Biochemist: The target is the cytoplasmic chaperone TorD from Psychrobacter: MREIDKLLSPLEALQKAVETAGGQTELAKSIDPNQEKLKQQNIWNWLNRDKKTSAKWVVKVSQATGVSCHELRPDIFPEPANDPSNQQDLA

The starting binder is an antibody Fv: VH: QVQLVESGGGLVQPGRSLRLSCAASGFTLSDYNMHWVRQVPGKGLEWVSGIIAISGYTVYADFVKGRFTIARDNAKNSLFLQMNSLRAEDTALYYCAKDAPVDYYGSFGMDVWGQGTTVTVSS VL: AIQMTQSPSSLSASVGDRVTITCRTSQTVYNRLNWYQQKPGKAPKLLIYDASRLQSGVPSRFSGSGYGTDFTLTISSLQPEDFATYFCQQAFSNPRAFGQGTKVEIK

Here is the predicted structure of the unmutated complex.
Amino acid sequence: MREIDKLLSPLEALQKAVETAGGQTELAKSIDPNQEKLKQQNIWNWLNRDKKTSAKWVVKVSQATGVSCHELRPDIFPEPANDPSNQQDLA
Amino acid sequence: QVQLVESGGGLVQPGRSLRLSCAASGFTLSDYNMHWVRQVPGKGLEWVSGIIAISGYTVYADFVKGRFTIARDNAKNSLFLQMNSLRAEDTALYYCAKDAPVDYYGSFGMDVWGQGTTVTVSS
Amino acid sequence: AIQMTQSPSSLSASVGDRVTITCRTSQTVYNRLNWYQQKPGKAPKLLIYDASRLQSGVPSRFSGSGYGTDFTLTISSLQPEDFATYFCQQAFSNPRAFGQGTKVEIK
């Protein structure tokens, strides 16, 4: 039985986005159909070198695939937190 | 008020063509991914085609590929479906639908639908 | 294409009952599973997106859960306005696919 609610790693979230689009070339075309600024090789580099979606492109990847910015780059788009003014640990 | 209104449905013979329109109001259509979804009595809902907001890239279900073309006209704030080489199995109620924006936890529910326009393909 | 199977195809329930509808997919869709409500003569209405997220304006008696291939829509206390057909829909890959629907009727 798989763990429910396990947060995907940034690489796994990128893989999910690539699969949603139908492959690396299809993801690139979904964002930039003429591939003038974003090419399959850029996505290959994200997958194999960087292990995460480029910060420059994360919003557009999210818009094209529905994989949230939080899933793709939680370091840039953290989960919204409750107001920390009520932190009991400091009292 | 956010609204989608489909038009252009009707009765046509097999092999003929029909163009569906979907007029958007209350939002800028080109800001959102848009879809055509059809409903055949007894078979439920079938996704037909989509257009990606940020790029205009188009995607199609296999059963309509090469016959149908999705397009948008940003000046008219409208979505279109050009349906060529129509077959009896294309008979359905056709909806236009808008994706919700991607929120912090994800998306792509279709959050706004039109009421649909009926296409009947019959000899 | 990803096959979608809802269970049950129909059910009868009383106002106040807890109702559970399941959706199974032929392969993993991660959390990319949505739920819609459709009343006769009306367009579908989005209830739940990404398996468990409640759409704005949808009553909190609706909830969703699941990941991978097994998903559940729950109505914690059925109301008269909840009699409708419910559809699951995978949004993981093209072609998008809908379940066959579950009709919820008043007993």

Where do they meet?

Structural biologist: The structures are predicted, and every binding outcome is computed from them rather than measured. Numbering runs sequentially along each chain, with binder residues marked VH or VL. CDR-H2 covers the target around Ser30 and Ala64, while CDR-H3 reaches from target Gly66 to Pro80. The VL loops face target Lys16, Glu19 and Thr20. This design is our first template.

Biochemist: The first mutant combines VH Tyr57 to Phe, VH Asp103 to Glu and VL Arg32 to Gly. The tyrosine hydrogen-bonds to target Glu26, the aspartate grazes Ser68, and the arginine bonds to the backbone of Thr65 and Gly66. Does binding rise, fall or hold?

Structural biologist: Predicted binding falls sharply, and no reliable pose emerges. Lost hydrogen bonds may contribute, but the replacements cannot be judged separately.

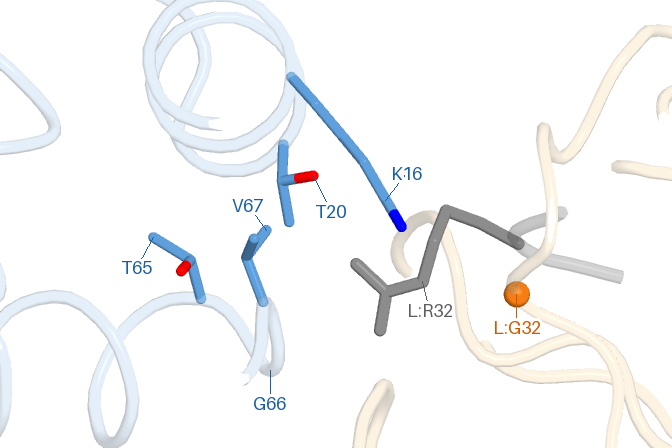
VL Arg32 to Gly near target Lys16, Thr65 and Gly66, with the old side chain gray, the new one orange and target residues blue. These views use one predicted model apiece and draw its polar contacts as dashes; the text counts only contacts that most of the models share.

Biochemist: VH Ser55 hydrogen-bonds to the backbone of target Ser30 and touches Ile31 and Pro33. After Ser55 to Asn, does the binder attach better?

Structural biologist: No, it is predicted to attach far less well. Its placement becomes uncertain, perhaps because asparagine is too long for this close approach to the backbone.

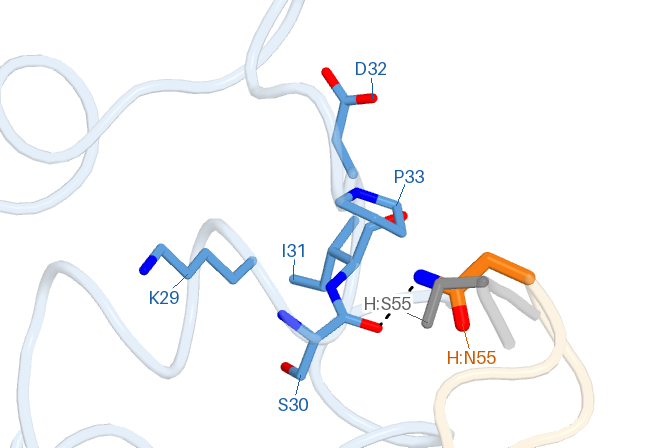
VH Ser55 to Asn beside target Ser30, Ile31 and Pro33.

Biochemist: VL Pro95 has no steady target contact. Does Pro95 to Arg improve recognition?

Structural biologist: Yes, modelled recognition improves, and this becomes the template. The arginine makes no steady contact either, but neighboring VL Asn94 gains a backbone hydrogen bond with target Thr20, so removing proline may let CDR-L3 settle differently. Elsewhere, VH Tyr104 gains contact with target His70, and VH Asn33 loses its bond to target Gln63.

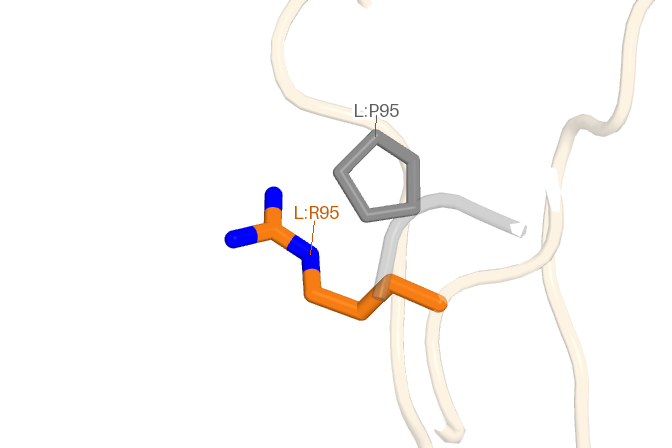
VL Pro95 to Arg, with no target residue near enough to draw.

Biochemist: VL Arg32 rests on target Gly66, near the similarly charged Lys16. What does Arg32 to Phe do to binding?

Structural biologist: It lowers predicted binding. The ring contacts target Lys16, Gly66 and Val67, while VH Tyr57 loses target Pro33. Arginine's flexible, polar side chain may suit this spot despite the nearby positive charge.

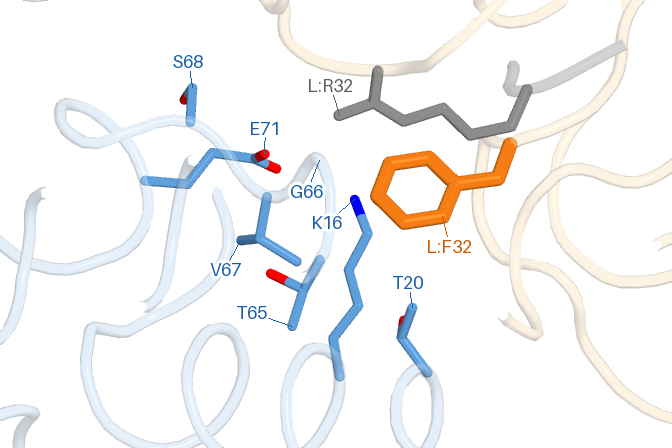
VL Arg32 to Phe near target Lys16, Gly66 and Val67.

Biochemist: VH Tyr57 bonds to target Glu26 and lies against Lys29, Ser30 and Pro33. Is attachment better after Tyr57 to Leu?

Structural biologist: No, computed attachment is much weaker. Leucine keeps only target Ser30. It lacks the hydroxyl, and probably the reach to cover this helix surface.

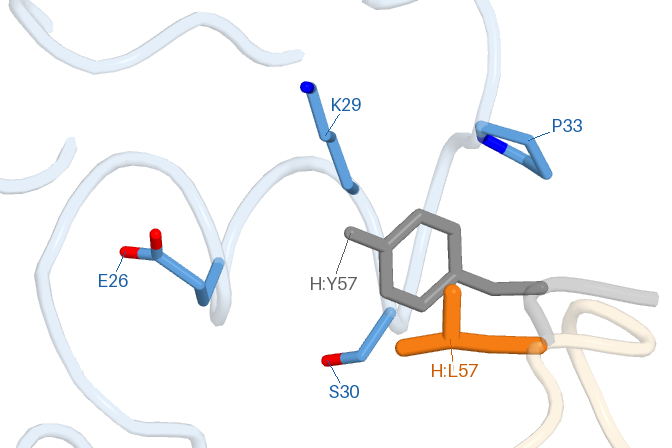
VH Tyr57 to Leu beside target Glu26, Lys29, Ser30 and Pro33.

Biochemist: VH Ile52 sits against target Ser30 and Ala64. Does Ile52 to Glu improve recognition?

Structural biologist: No, predicted recognition worsens greatly, with no dependable pose. Burying a carboxylate against these small, uncharged residues is probably costly.

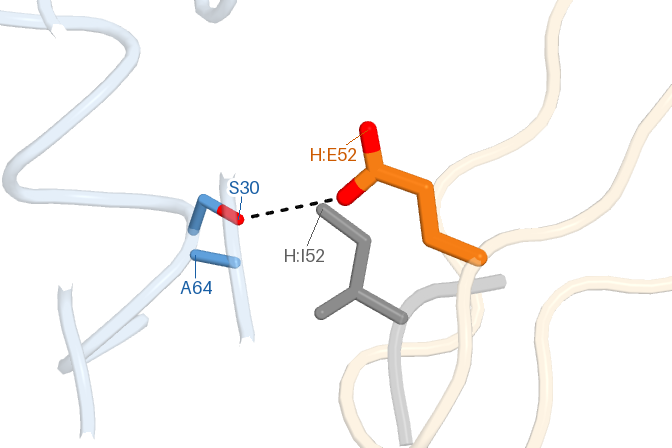
VH Ile52 to Glu near target Ser30 and Ala64.

Biochemist: Back at VH Tyr57, with its bond to target Glu26, does Tyr57 to Met raise, lower or preserve binding?

Structural biologist: It lowers it in the prediction. The pose shifts, and methionine touches target Lys29 and Ser30 but misses Glu26 and Pro33. Like leucine, it seems unable to stand in for a broad ring with a polar tip.

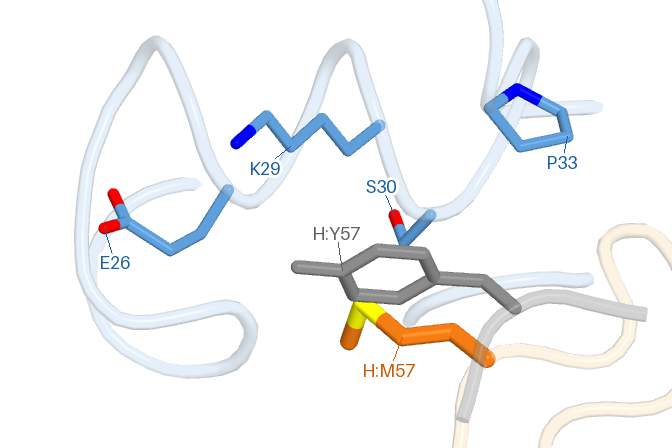
VH Tyr57 to Met beside target Glu26, Lys29, Ser30 and Pro33.

Biochemist: VH Tyr104 contacts target His70, Glu79 and Pro80. Does the binder attach better with Tyr104 to Arg?

Structural biologist: No, it is expected to attach about as before, so the template stays. Arginine forms a salt bridge with target Asp83, which plausibly offsets the lost ring contacts.

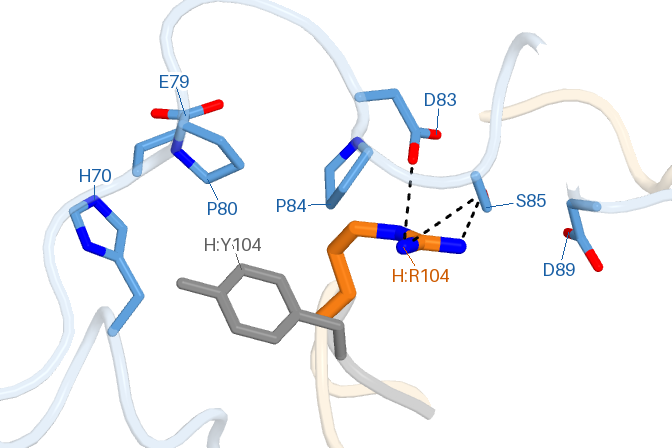
VH Tyr104 to Arg near target His70, Glu79, Pro80 and Asp83.

Biochemist: Next come VH Phe108 to Tyr, VL Arg32 to Tyr and VL Ala91 to Tyr together. The first two old residues touch target Gly66, and the alanine has no steady contact. Does recognition improve?

Structural biologist: No, modelled recognition is far worse. VH Tyr108 keeps target Gly66, VL Tyr32 meets target Lys16 and Val67, and VL Tyr91 brushes target Thr20. The tyrosines may crowd the interface, though none can be singled out.

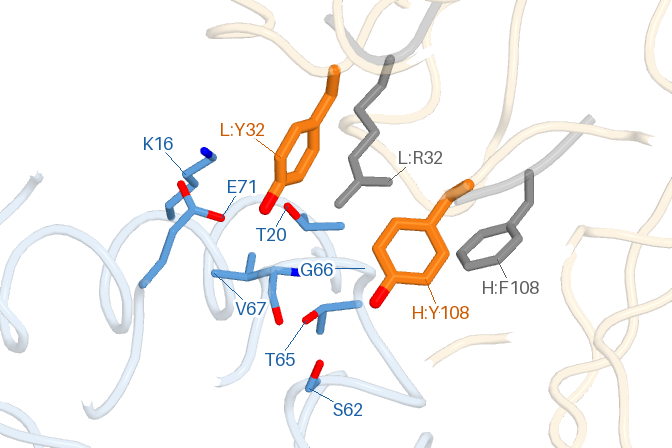
VL Arg32 to Tyr and VH Phe108 to Tyr around target Lys16, Gly66 and Val67.

Biochemist: How does binding respond to VH Ser55 to Asp, where serine bonds to the backbone of target Ser30?

Structural biologist: Predicted binding drops steeply, leaving no trustworthy pose. Neutral asparagine fares similarly, which suggests a problem of size or geometry beyond any effect of charge.

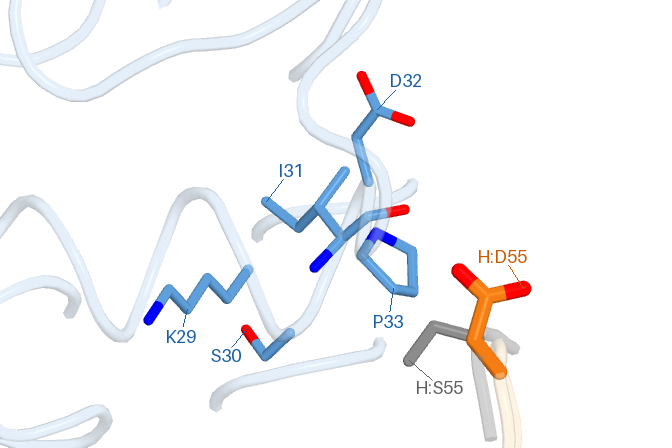
VH Ser55 to Asp beside target Ser30, Ile31 and Asp32.

Biochemist: VH Ser107 only grazes target Gly66. Is attachment better after Ser107 to Lys?

Structural biologist: Yes, it is predicted to be better, and this mutant becomes the template. Lysine finds no steady partner. The pose shifts, VH Tyr104 leaves target Glu79 and Pro80, and VL Arg32 stops resting on target Gly66. These contacts do not explain the gain.

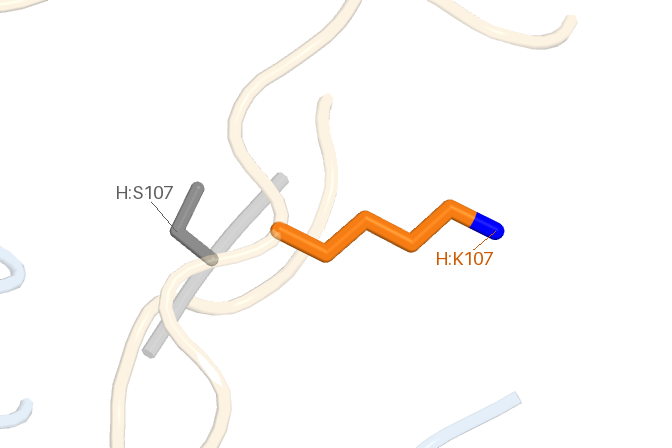
VH Ser107 to Lys, with no target residue near enough to draw.

Biochemist: VH Val102 lies against target Gly66. Does Val102 to Ala improve recognition?

Structural biologist: No, computed recognition is essentially unaffected, and the template keeps valine. Alanine meets target Gln63 in a shifted pose, so valine's extra bulk appears dispensable.

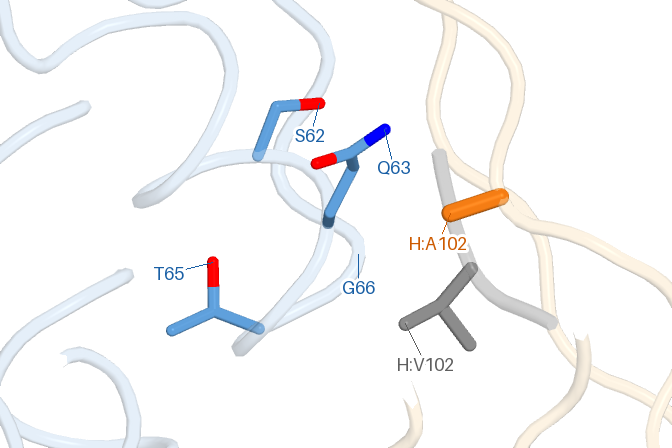
VH Val102 to Ala near target Gln63 and Gly66.

Biochemist: Consider VH Tyr57 to Met, VH Gly106 to Phe and VL Asn31 to Gln. The tyrosine bonds to target Glu26, the glycine lacks steady contacts, and the asparagine skims target Glu3. Does binding rise, fall or hold?

Structural biologist: It is predicted to fall a long way. VH Phe106 reaches target Ser62 and Gly66, and VL Gln31 hydrogen-bonds to target Lys16, but VH Met57 again misses target Glu26. That methionine is unfavorable alone, so it probably explains part of the loss.

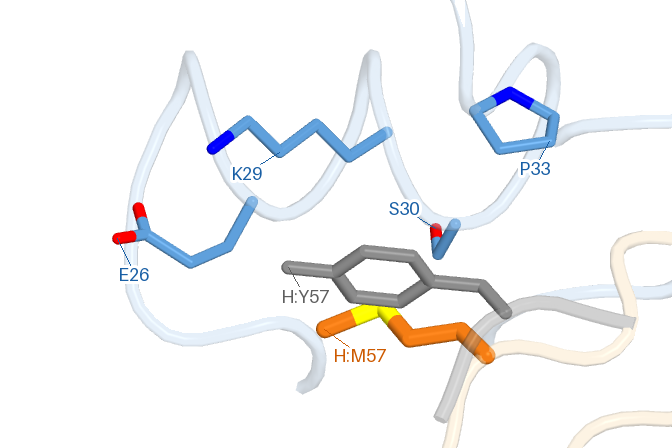
VH Tyr57 to Met near target Glu26, Lys29, Ser30 and Pro33.

Biochemist: Now take VH Phe108 to Met, VH Gly109 to Met and VL Asn94 to His. The phenylalanine touches target Gly66, the glycine has no steady partner, and the asparagine bonds to the backbones of target Thr20 and Ala64. Does the binder attach better?

Structural biologist: Yes, modelled attachment improves, and all three enter the template. VL His94 keeps both bonds and adds target Ala21, while VH Met108 spans target Thr65 and Gly66. VH Met109 makes no steady contact. Broader packing may help, but the credit cannot be divided.

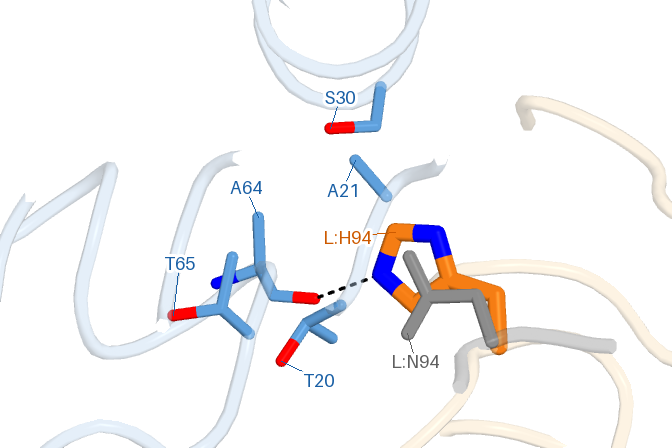
VL Asn94 to His near target Thr20, Ala21 and Ala64.

Biochemist: Another mutant has VH Ile52 to Tyr, VH Asp103 to His and VL Leu54 to Val. The isoleucine contacts target Ser30 and Ala64, while the others just brush Ser62 and Gln88, respectively. Is recognition improved?

Structural biologist: No, predicted recognition is much worse, and the pose is unresolved. Tyrosine may be too bulky for the isoleucine's space, although its effect is not isolated.

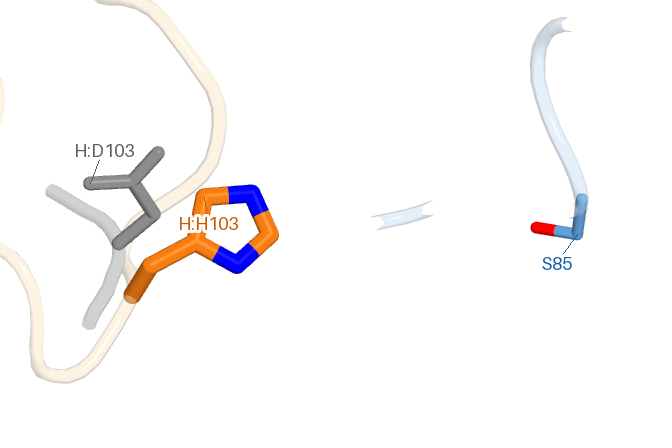
VH Asp103 to His near target Ser85.

Biochemist: VL Tyr30 leans on target Lys16. Does Tyr30 to Glu raise, lower or preserve binding?

Structural biologist: It greatly lowers computed binding. Glutamate forms a salt bridge with target Lys16 but also approaches Glu19, and VL Phe92 and His94 lose their packing against target Thr20. Repulsion and lost packing probably outweigh the new charge pair.

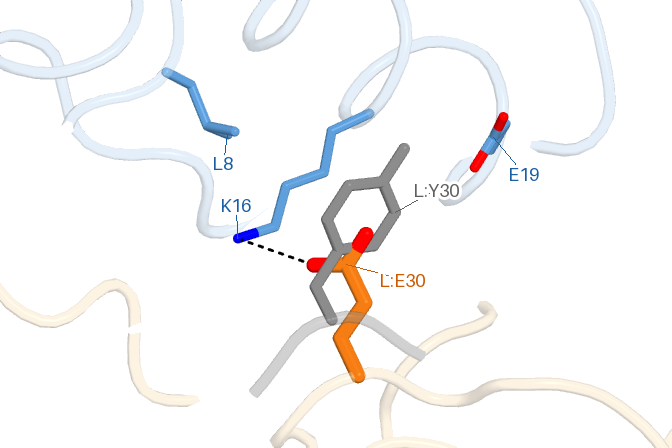
VL Tyr30 to Glu beside target Leu8, Lys16 and Glu19.

Biochemist: What about VH Ile54 to Lys, VL Tyr30 to Phe and VL Arg53 to Lys? The isoleucine nestles among target Ile31, Lys60, Gln63 and Ala64, the tyrosine touches Lys16, and the arginine lies near Arg2. Is attachment better?

Structural biologist: No, it is predicted to be far weaker. In a shifted pose, VH Lys54 only skims target Gln87 and Gln88, VL Phe30 meets target Glu12, and VL Lys53 forms a salt bridge with target Asp5. A positive charge may be unwelcome beside target Ile31 and Lys60, but the other replacements could contribute.

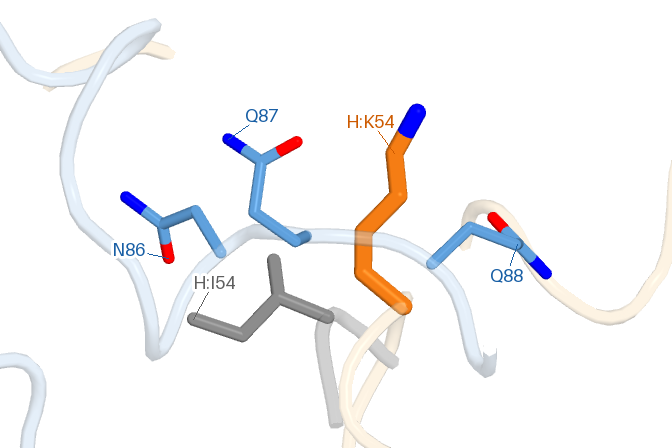
VH Ile54 to Lys near target Asn86, Gln87 and Gln88, with the old binder laid onto the new pose.

Biochemist: Which design is best overall?

Structural biologist: The template carrying VH Ser107 to Lys, Phe108 to Met and Gly109 to Met, with VL Asn94 to His and Pro95 to Arg. Its interface is confidently modelled, and it is predicted to bind far better than the start.

Its sequence is: VH: QVQLVESGGGLVQPGRSLRLSCAASGFTLSDYNMHWVRQVPGKGLEWVSGIIAISGYTVYADFVKGRFTIARDNAKNSLFLQMNSLRAEDTALYYCAKDAPVDYYGKMMMDVWGQGTTVTVSS VL: AIQMTQSPSSLSASVGDRVTITCRTSQTVYNRLNWYQQKPGKAPKLLIYDASRLQSGVPSRFSGSGYGTDFTLTISSLQPEDFATYFCQQAFSHRRAFGQGTKVEIK

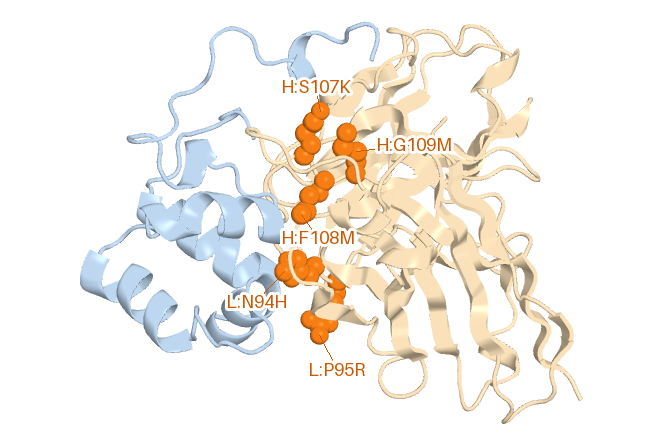
The whole final complex, with the target pale blue, the binder pale orange and side chains that differ from the start as orange spheres.

Biochemist: So what does this target want from a binder?

Structural biologist: The predictions favor a closely fitted CDR-H2: nonpolar VH Ile52 and Ile54 against target Ala64, small VH Ser55 at the backbone of target Ser30, and VH Tyr57 offering both a ring and a hydroxyl for target Glu26.

Around target Lys16 to Ala21, they favor aromatic VL Tyr30, with VL Phe92 and His94 supplying packing and backbone bonds. VL Arg32 and VH Met108 meet the target around Gly66, though support for VL His94 and VH Met108 comes only as a group with VH Met109. They also favor VL Arg95 and VH Lys107, which seem to act indirectly. VH position 102 tolerates alanine, and 104 tolerates arginine.

They argue against enlarging VH Ser55, charging VH Ile52, removing the ring of VH Tyr57 or making VL Arg32 aromatic. They also disfavor glutamate at VL position 30, where pairing with target Lys16 brings it close to target Glu19.